Variants of a helical minibinder against an ArsR-type protein

The target was an HTH arsR-type domain-containing protein from Pseudomonadota: MTTSPLNRTHAIDAAIGSLESSFFKALCEPARIAVLKRVMQLGSADVTEIAAELPQERSVVSRHLQILSEAGIVRAQKSGRQMFYEVDGPSIIQRLEDMLSHTKGIAAHCCPGNQR

The starting binder was 85 residues long: GEQKRAASLLLIAIGASSAVTALREEGSEEEARRKFEEASREIRRINGKTLSDEDFEELLRIIRSYRTKEEAFFFAFLFLLLKVQ

Predicted starting complex, target first:
């Protein structure tokens, strides 16, 4: 099945738009990627542990974690008086699957997905 | 399972974003290759998939083909995602 080029472009724009306020913006800043890499290395950690080997101040690291949380990339969990952050795998997968469903016409044309 | 897939997806996204930044903001193909190779090693460690030198050359073409950083990132991410599935 072939769709018009304009329909494919609009589907791609819609997929990007559905993630633009969060996923892609969260991953466009190198300093925030460094914070994310720390979370991935530690598994589950509070802001102090995450910031310990980063050049950024704790308050800056906390802001990056909040942005990553709003984007659905990490999640915050309270344990006692501390806030711990970890990668939010289910949320990441859901967001990417939503993006891909908006582009399934393109995927079916080029590379049929797992859902076949 | 799910944790492994999410880690792989995140590493792909980090690799794509880091390569785009290196090439378009730093002007450094060498740094882009280094970021690509780092992502490739981490992905191989998790799921056994490998990315080739030819994949890097195509990634460069993709990043250079799009006007905005966001478009370049999106299509670089999709390219790498399709390669490691």
């Amino acid at each position: 099945m072939t769709t018009s080029p304009l329909n494919r472009t609009h589907a791609i724009d819609a997929a990007i738009g559905s993630l633009e306020s969060s996923f892609f913006k969260a991953l466009c800043e190198p300093a925030r990627i460094a914070v994310l890499k720390r979370v991935m290395q530690l598994g589950s950690a509070d802001v102090t542990e995450i910031a310990a080997e980063l050049p950024q101040e704790r308050s800056v690291v906390s802001r990056h974690l909040q942005i990553l949380s709003e984007a659905g990339i990490v999640r915050a969990q309270k344990s006692g008086r501390q806030m711990f952050y970890e990668v939010d795998g289910p949320s990441i997968i859901q967001r990417l699957e939503d993006m891909l469903s908006h582009t399934k016409g393109i995927a079916a044309h080029c590379c049929p997905g797992n859902q076949r | 399972g799910e944790q492994k897939r999410a880690a792989s997806l995140l590493l792909i996204a980090i690799g794509a974003s880091s390569a785009v930044t290196a090439l378009r903001e730093e002007g450094s193909e060498e740094e882009a290759r280094r970021k690509f190779e780092e992502a490739s090693r981490e992905i191989r460690r998790i799921n056994g998939k490998t990315l080739s030198d030819e994949d890097f050359e195509e990634l460069l073409r993709i990043i250079r083909s799009y006007r905005t950083k966001e478009e370049a990132f999106f299509f670089a991410f999709l390219f790498l995602l399709l390669k490691v599935q």

The site was a largely helical, largely nonpolar surface that the binder met mainly with its first and fourth helices. Helix 1 lay across target residues Ile33, Leu36, Met40, Ile73 and Val87 and along the stretch from Gly89 to Leu96. Helix 4 presented a group of phenylalanines to target residues including Phe24, Leu27 and Met99. All structures here were modeled, and every effect on binding is a prediction drawn from them, not a measurement. Each mutant was made from, and compared with, the best design so far, called the template.

Carrying I14L, the binder was predicted to attach less firmly. In the template, Ile14 of helix 1 rested against the target's Ile33 and Leu36, whereas the leucine mutant could not be placed reliably on the target. The two side chains are equal in size and similarly hydrophobic, which suggests that the position of the branch mattered. The starting design remained the template.

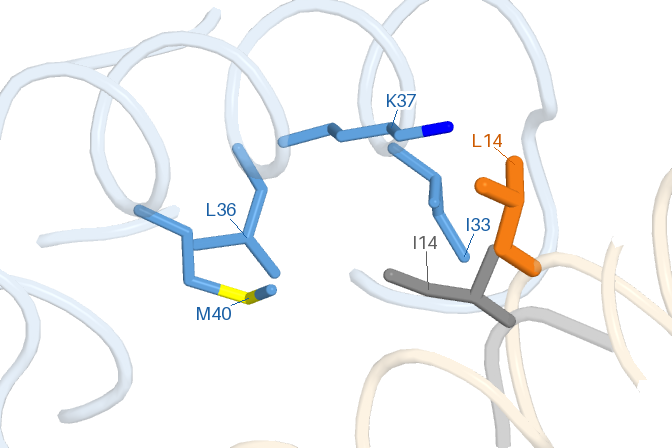
I14L, with the old side chain in gray, the new one in orange, and target residues Ile33, Leu36, Lys37 and Met40 in blue. Each close-up shows one of several predicted models, with close polar atoms joined by dashes; only those that persist from model to model count as bonds in the text.

With F75G, the modeled complex seemed about as tightly bound as before. Phe75, in binder helix 4, had touched the target's Ile12, and glycine made no lasting contact. Since a whole aromatic ring could go without an evident penalty, that contact probably contributed little. The replacement was not kept.

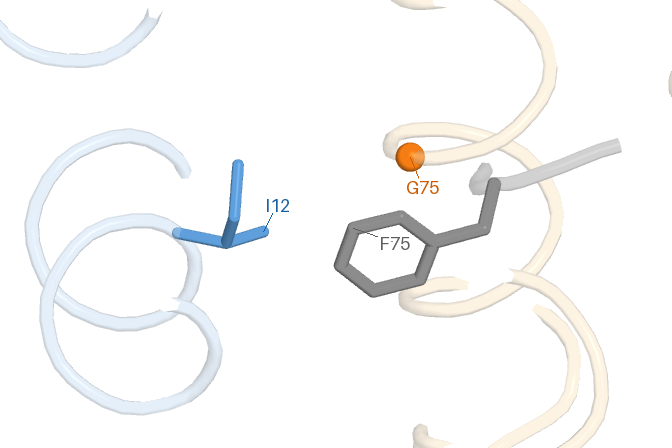
F75G beside the target's Ile12.

L10Y was likely detrimental to binding, relative to the template. Leu10 of helix 1 sat in a pocket formed by the target's Leu36, Met40, Ile73, Val87 and Ile92. With tyrosine, no dependable bound arrangement emerged. The rigid ring may have been a poor fit for this aliphatic pocket, whose side chains offered no partner for a hydroxyl.

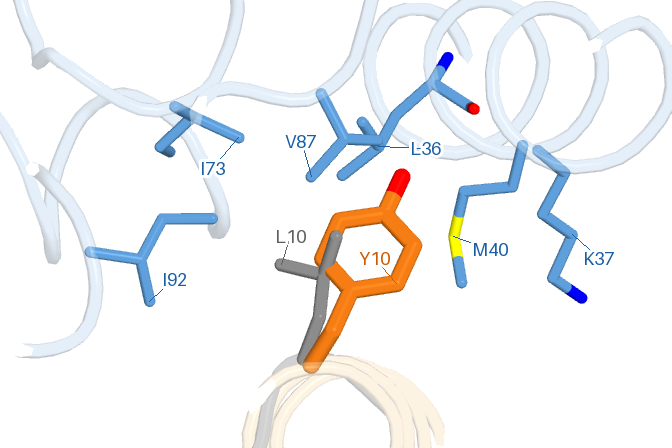
L10Y laid onto the template's pose, among target residues Leu36, Met40, Ile73, Val87 and Ile92.

L10M, at the same position, was predicted to hurt binding. In place of leucine's well-defined seat in the pocket, the mutant had only an uncertain position on the target. Methionine is nonpolar and close to leucine in volume, but it is unbranched and more flexible, so hydrophobicity alone was apparently not enough. Leu10 stayed.

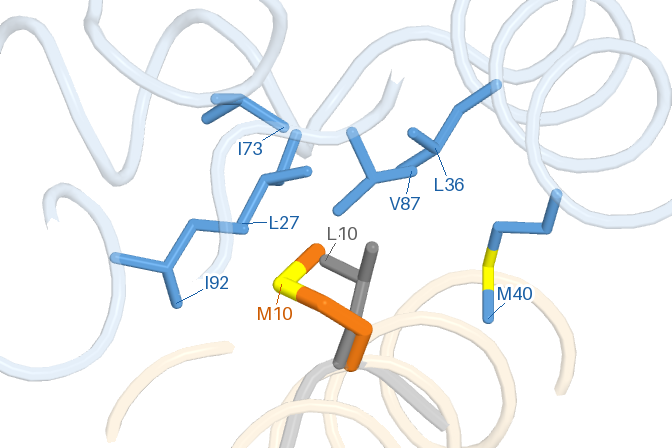
L10M with target residues Leu27, Leu36, Met40, Ile73, Val87 and Ile92.

For I14V, the predicted effect on binding was unfavorable. Valine keeps the branching of isoleucine but is one carbon smaller, and may have fallen short of the target's Ile33 and Leu36. That remained an inference, because the mutant gave no trustworthy complex from which to read new contacts.

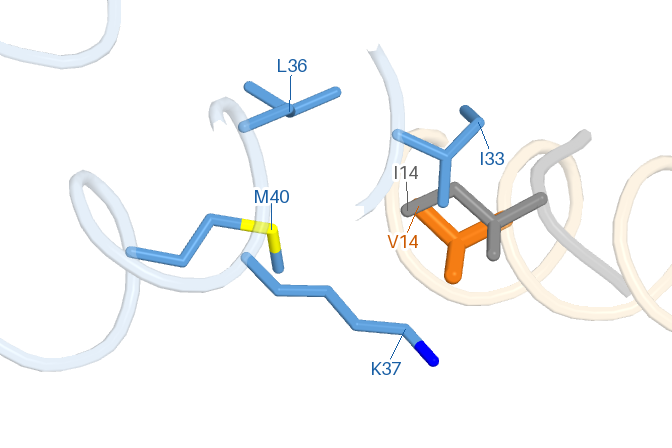
I14V facing the target's Ile33, Leu36, Lys37 and Met40.

When F77W was introduced, the computed strength of binding was essentially no different. Phe77 of helix 4 had lain against the target's Leu96 and Met99, and tryptophan kept both while also reaching Phe23 and Phe24. The binder shifted, and its Phe74 exchanged the target's Ile16 for Ser18. There seemed to be room for the larger ring, but its wider reach brought no net gain, and the template kept Phe77.

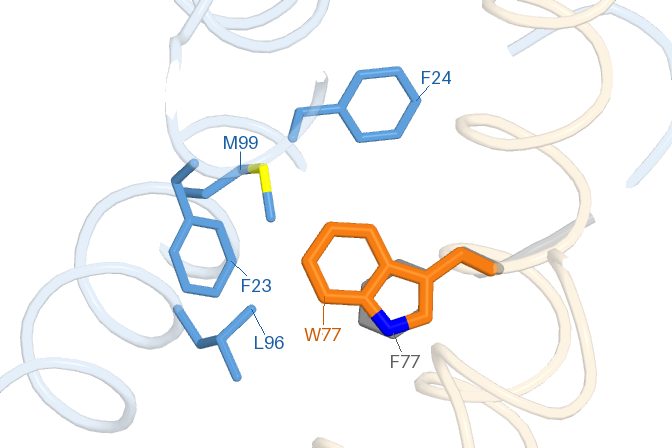
F77W with target residues Phe23, Phe24, Leu96 and Met99.

Carrying L11K, the binder was expected to attach far more firmly. Leu11 of helix 1 had leaned on the target's Met40, and lysine did the same, as the hydrocarbon part of its side chain allows. The differences lay elsewhere. The binder settled into a new position in which its Gln3 hydrogen-bonded to the backbone of the target's Val87 and Gly89. Binder Glu70 also met target Cys28, while binder Phe77 left target Met99. The gain may have come from this reseating, although the local contact did not explain why lysine caused it. This mutant became the template.

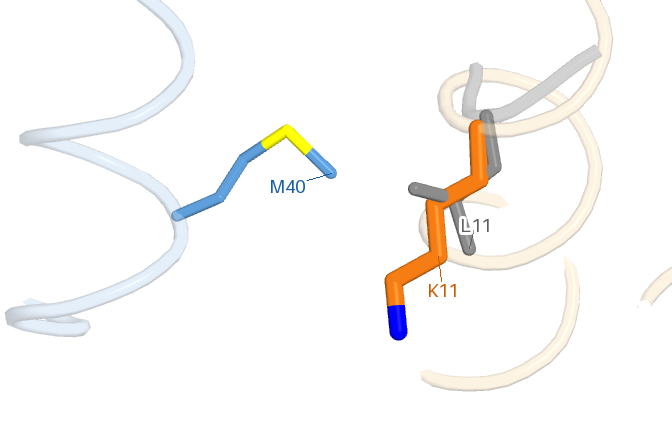
L11K next to the target's Met40.

With I14T, the modeled complex seemed more loosely bound. In the new template, binder Ile14 touched the target's Ile33, Leu36, Lys37 and Met40, of which threonine retained only Ile33. A smaller, polar side chain presumably covered this patch poorly. Taken with leucine and valine, the result pointed to a preference for both the size and the shape of isoleucine.

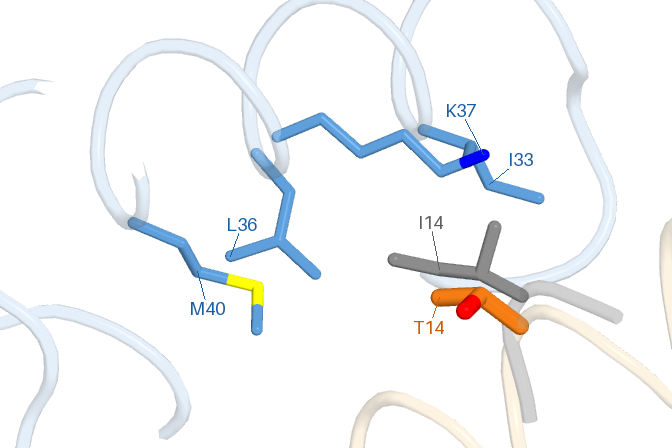
I14T among target residues Ile33, Leu36, Lys37 and Met40.

L82P was likely beneficial for binding, relative to the template. Position 82 lies in helix 4 near the binder's C-terminus, and neither leucine nor proline held a consistent contact with the target, so the contacts did not account for the result. Proline might have altered how the helix ended. The replacement was carried forward, making the template L11K+L82P.

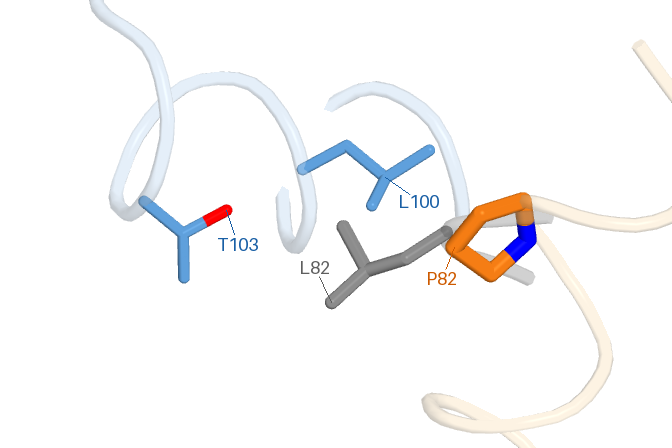
L82P shown with the target's Leu100 and Thr103.

The next replacement, Q3M, hurt predicted binding. Gln3, near the start of binder helix 1, had hydrogen-bonded to the backbone of the target's Val87 and Gly89. Methionine lay against the same residues without those bonds. Exposed backbone is well matched by an amide side chain, and simple surface contact was apparently a poor substitute.

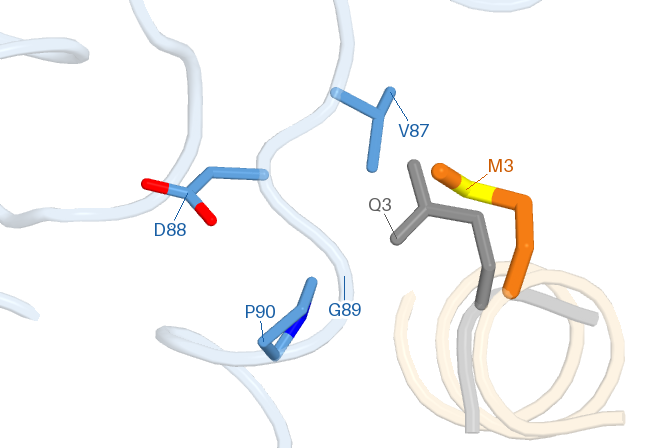
Q3M beside target residues Val87, Asp88, Gly89 and Pro90.

For L10W, the prediction was strongly unfavorable. Binder Leu10 still occupied the pocket lined by the target's Leu36, Met40, Ile73, Val87 and Ile92, and with tryptophan the binder found no convincing placement. The indole was probably too bulky. Along with tyrosine and methionine, it suggested a pocket closely matched to the shape of leucine.

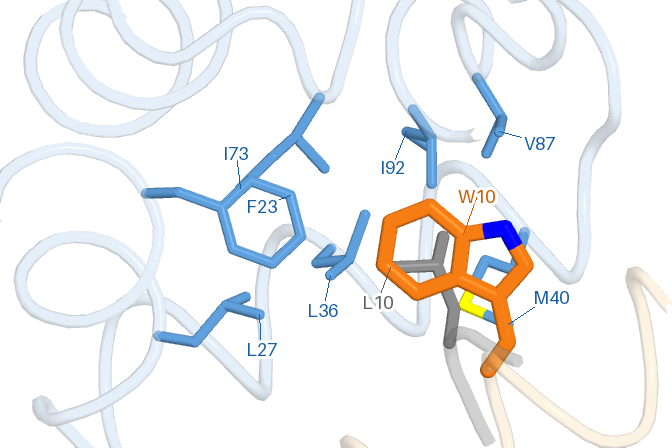
L10W laid onto the template's pose, with target residues including Leu36, Met40, Ile73, Val87 and Ile92.

When E70D was introduced, the complex was computed to be weaker. Glu70 of helix 4 had only grazed the target's Cys28, whereas aspartate formed a salt bridge with the target's Lys25. The contacts alone therefore did not explain the loss. Surface salt bridges often yield little, and aspartate favors a helix less than glutamate does, which may have outweighed the new pairing.

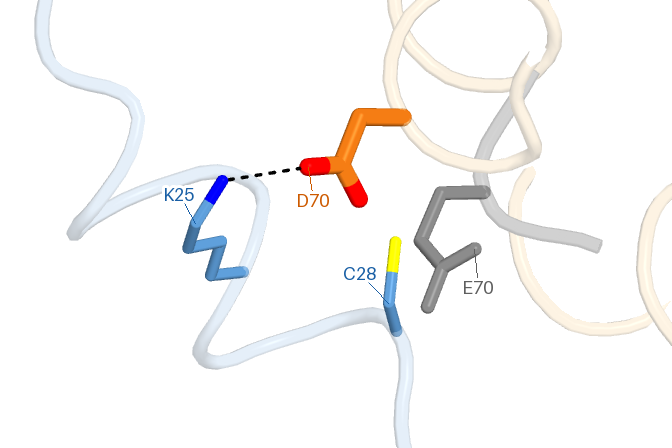
E70D with the target's Lys25 and Cys28.

Carrying L9K, the binder was predicted to hold the target far less firmly. Leu9 of helix 1 had sat against the target's Leu96. Lysine touched both Leu96 and Ile93, while the binder's Arg5 lost its contact with Ile93. A plausible cost was placing a charge against nonpolar side chains, perhaps compounded by repulsion from Arg5 one helical turn away. The template remained L11K+L82P.

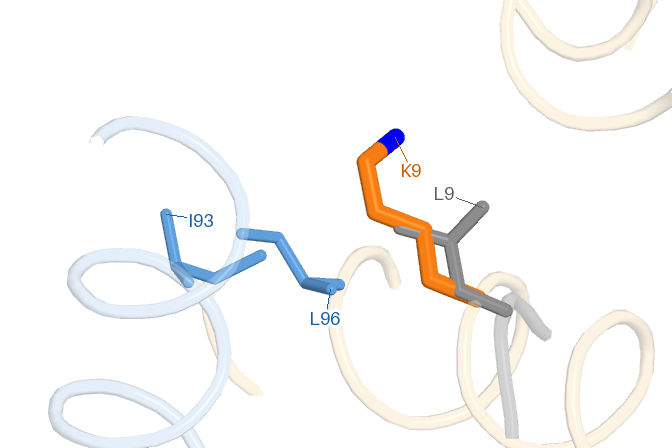
L9K against target residues Ile93 and Leu96.

With F74K, the modeled complex seemed more tightly bound. Phe74 of helix 4 had contacted the target's Phe24 and Met99, and lysine kept only Phe24. Farther along the helix, however, binder Phe77 gained target Phe23, binder Leu78 gained target Phe24, and binder Leu81 gained target Leu96. Exchanging a rigid ring for a flexible chain may have let the rest of the helix lie closer to the target. The replacement joined the template.

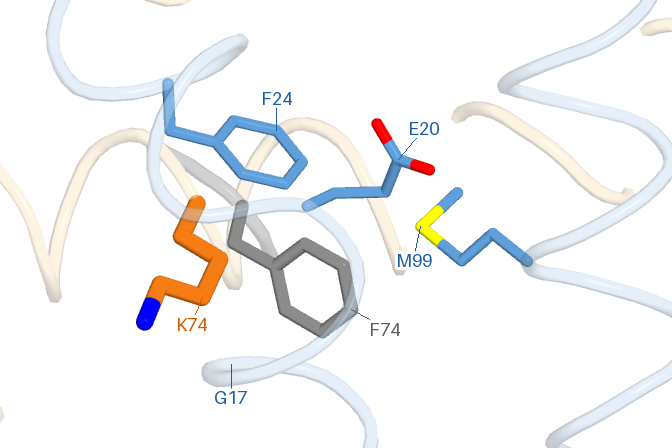
F74K with target residues Gly17, Glu20, Phe24 and Met99.

F73P was likely detrimental to binding, relative to that template. Phe73 of helix 4 had covered the target's Phe24 and Leu27, and proline reached only Phe24. Although binder Phe77 picked up target Met99, helix 1 lost ground: Ala6 parted from target Ile92, Ile14 parted from target Lys37, and Ser17 lost its hydrogen bond to the backbone of target Leu27. The missing ring and distortion of the helix by proline could both have contributed, and this mutant did not separate them.

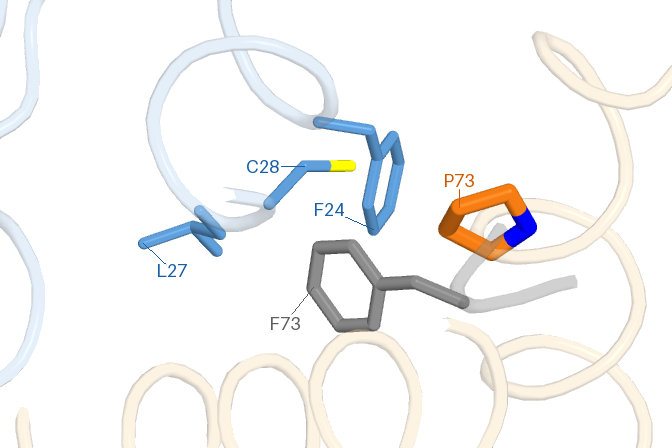
F73P beside the target's Phe24, Leu27 and Cys28.

As for E70T, it left predicted binding about the same. Binder Glu70 now lay against the target's Lys25. Threonine kept that contact and added the target's Phe24, while binder Phe77 lost target Phe23. A negative charge thus seemed unnecessary here, and the earlier penalty looked particular to aspartate. The replacement was not adopted.

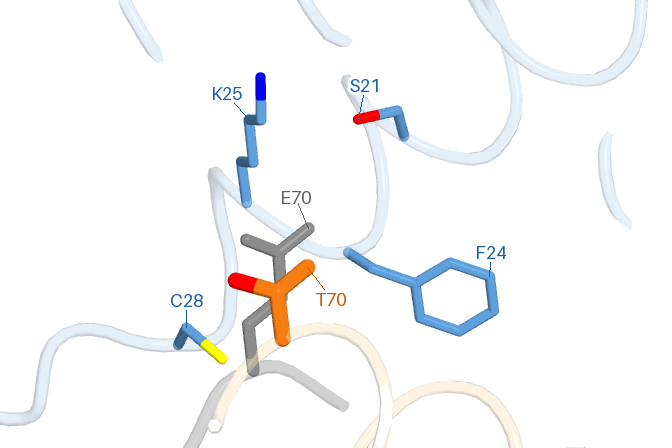
E70T with target residues Ser21, Phe24, Lys25 and Cys28.

The best design of the series was L11K+F74K+L82P, which had a confidently modeled interface and was predicted to bind far better than the starting binder. Its sequence was: GEQKRAASLLKIAIGASSAVTALREEGSEEEARRKFEEASREIRRINGKTLSDEDFEELLRIIRSYRTKEEAFKFAFLFLLPKVQ

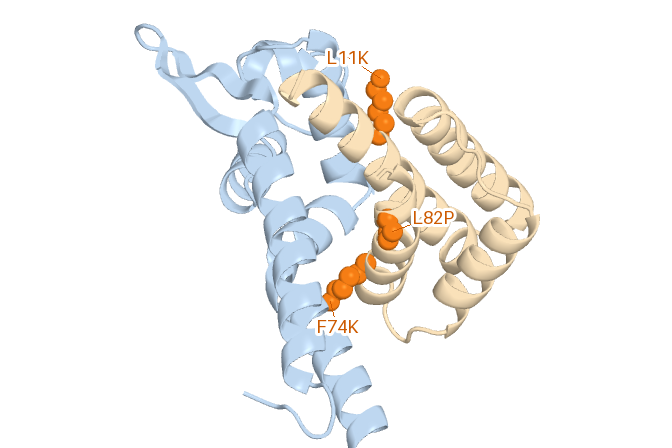
The whole final complex, with the target in pale blue, the binder in pale orange, and the side chains of L11K+F74K+L82P as orange spheres.

Overall, the predictions favored a closely fitted aliphatic face on binder helix 1. Leu10 belonged in the pocket formed by the target's Leu36, Met40, Ile73, Val87 and Ile92, with Ile14 against target Ile33 and Leu36, and Leu9 against target Leu96. Hydrogen bonds to the target's backbone flanked this core. Those from Gln3 appeared worth preserving, while those from Ser17 and Lys69 were not tested directly. On helix 4, the favored arrangement had Phe73 over the target's Phe24 and Leu27, an aromatic ring at 77, and Leu78 and Leu81 on the nonpolar surface around target Met99. Lysine was preferred to the original hydrophobic residues at binder positions 11 and 74, and proline to leucine at 82, while the ring at 75 seemed dispensable in the starting design.

The changes to avoid in the binder, according to the same predictions, were tyrosine, tryptophan or methionine at 10, even close relatives of isoleucine at 14, lysine at 9, loss of the amide at 3, proline at 73 and aspartate at 70. They favored exact nonpolar shape at the center of the interface, with polar or flexible side chains at selected positions around it.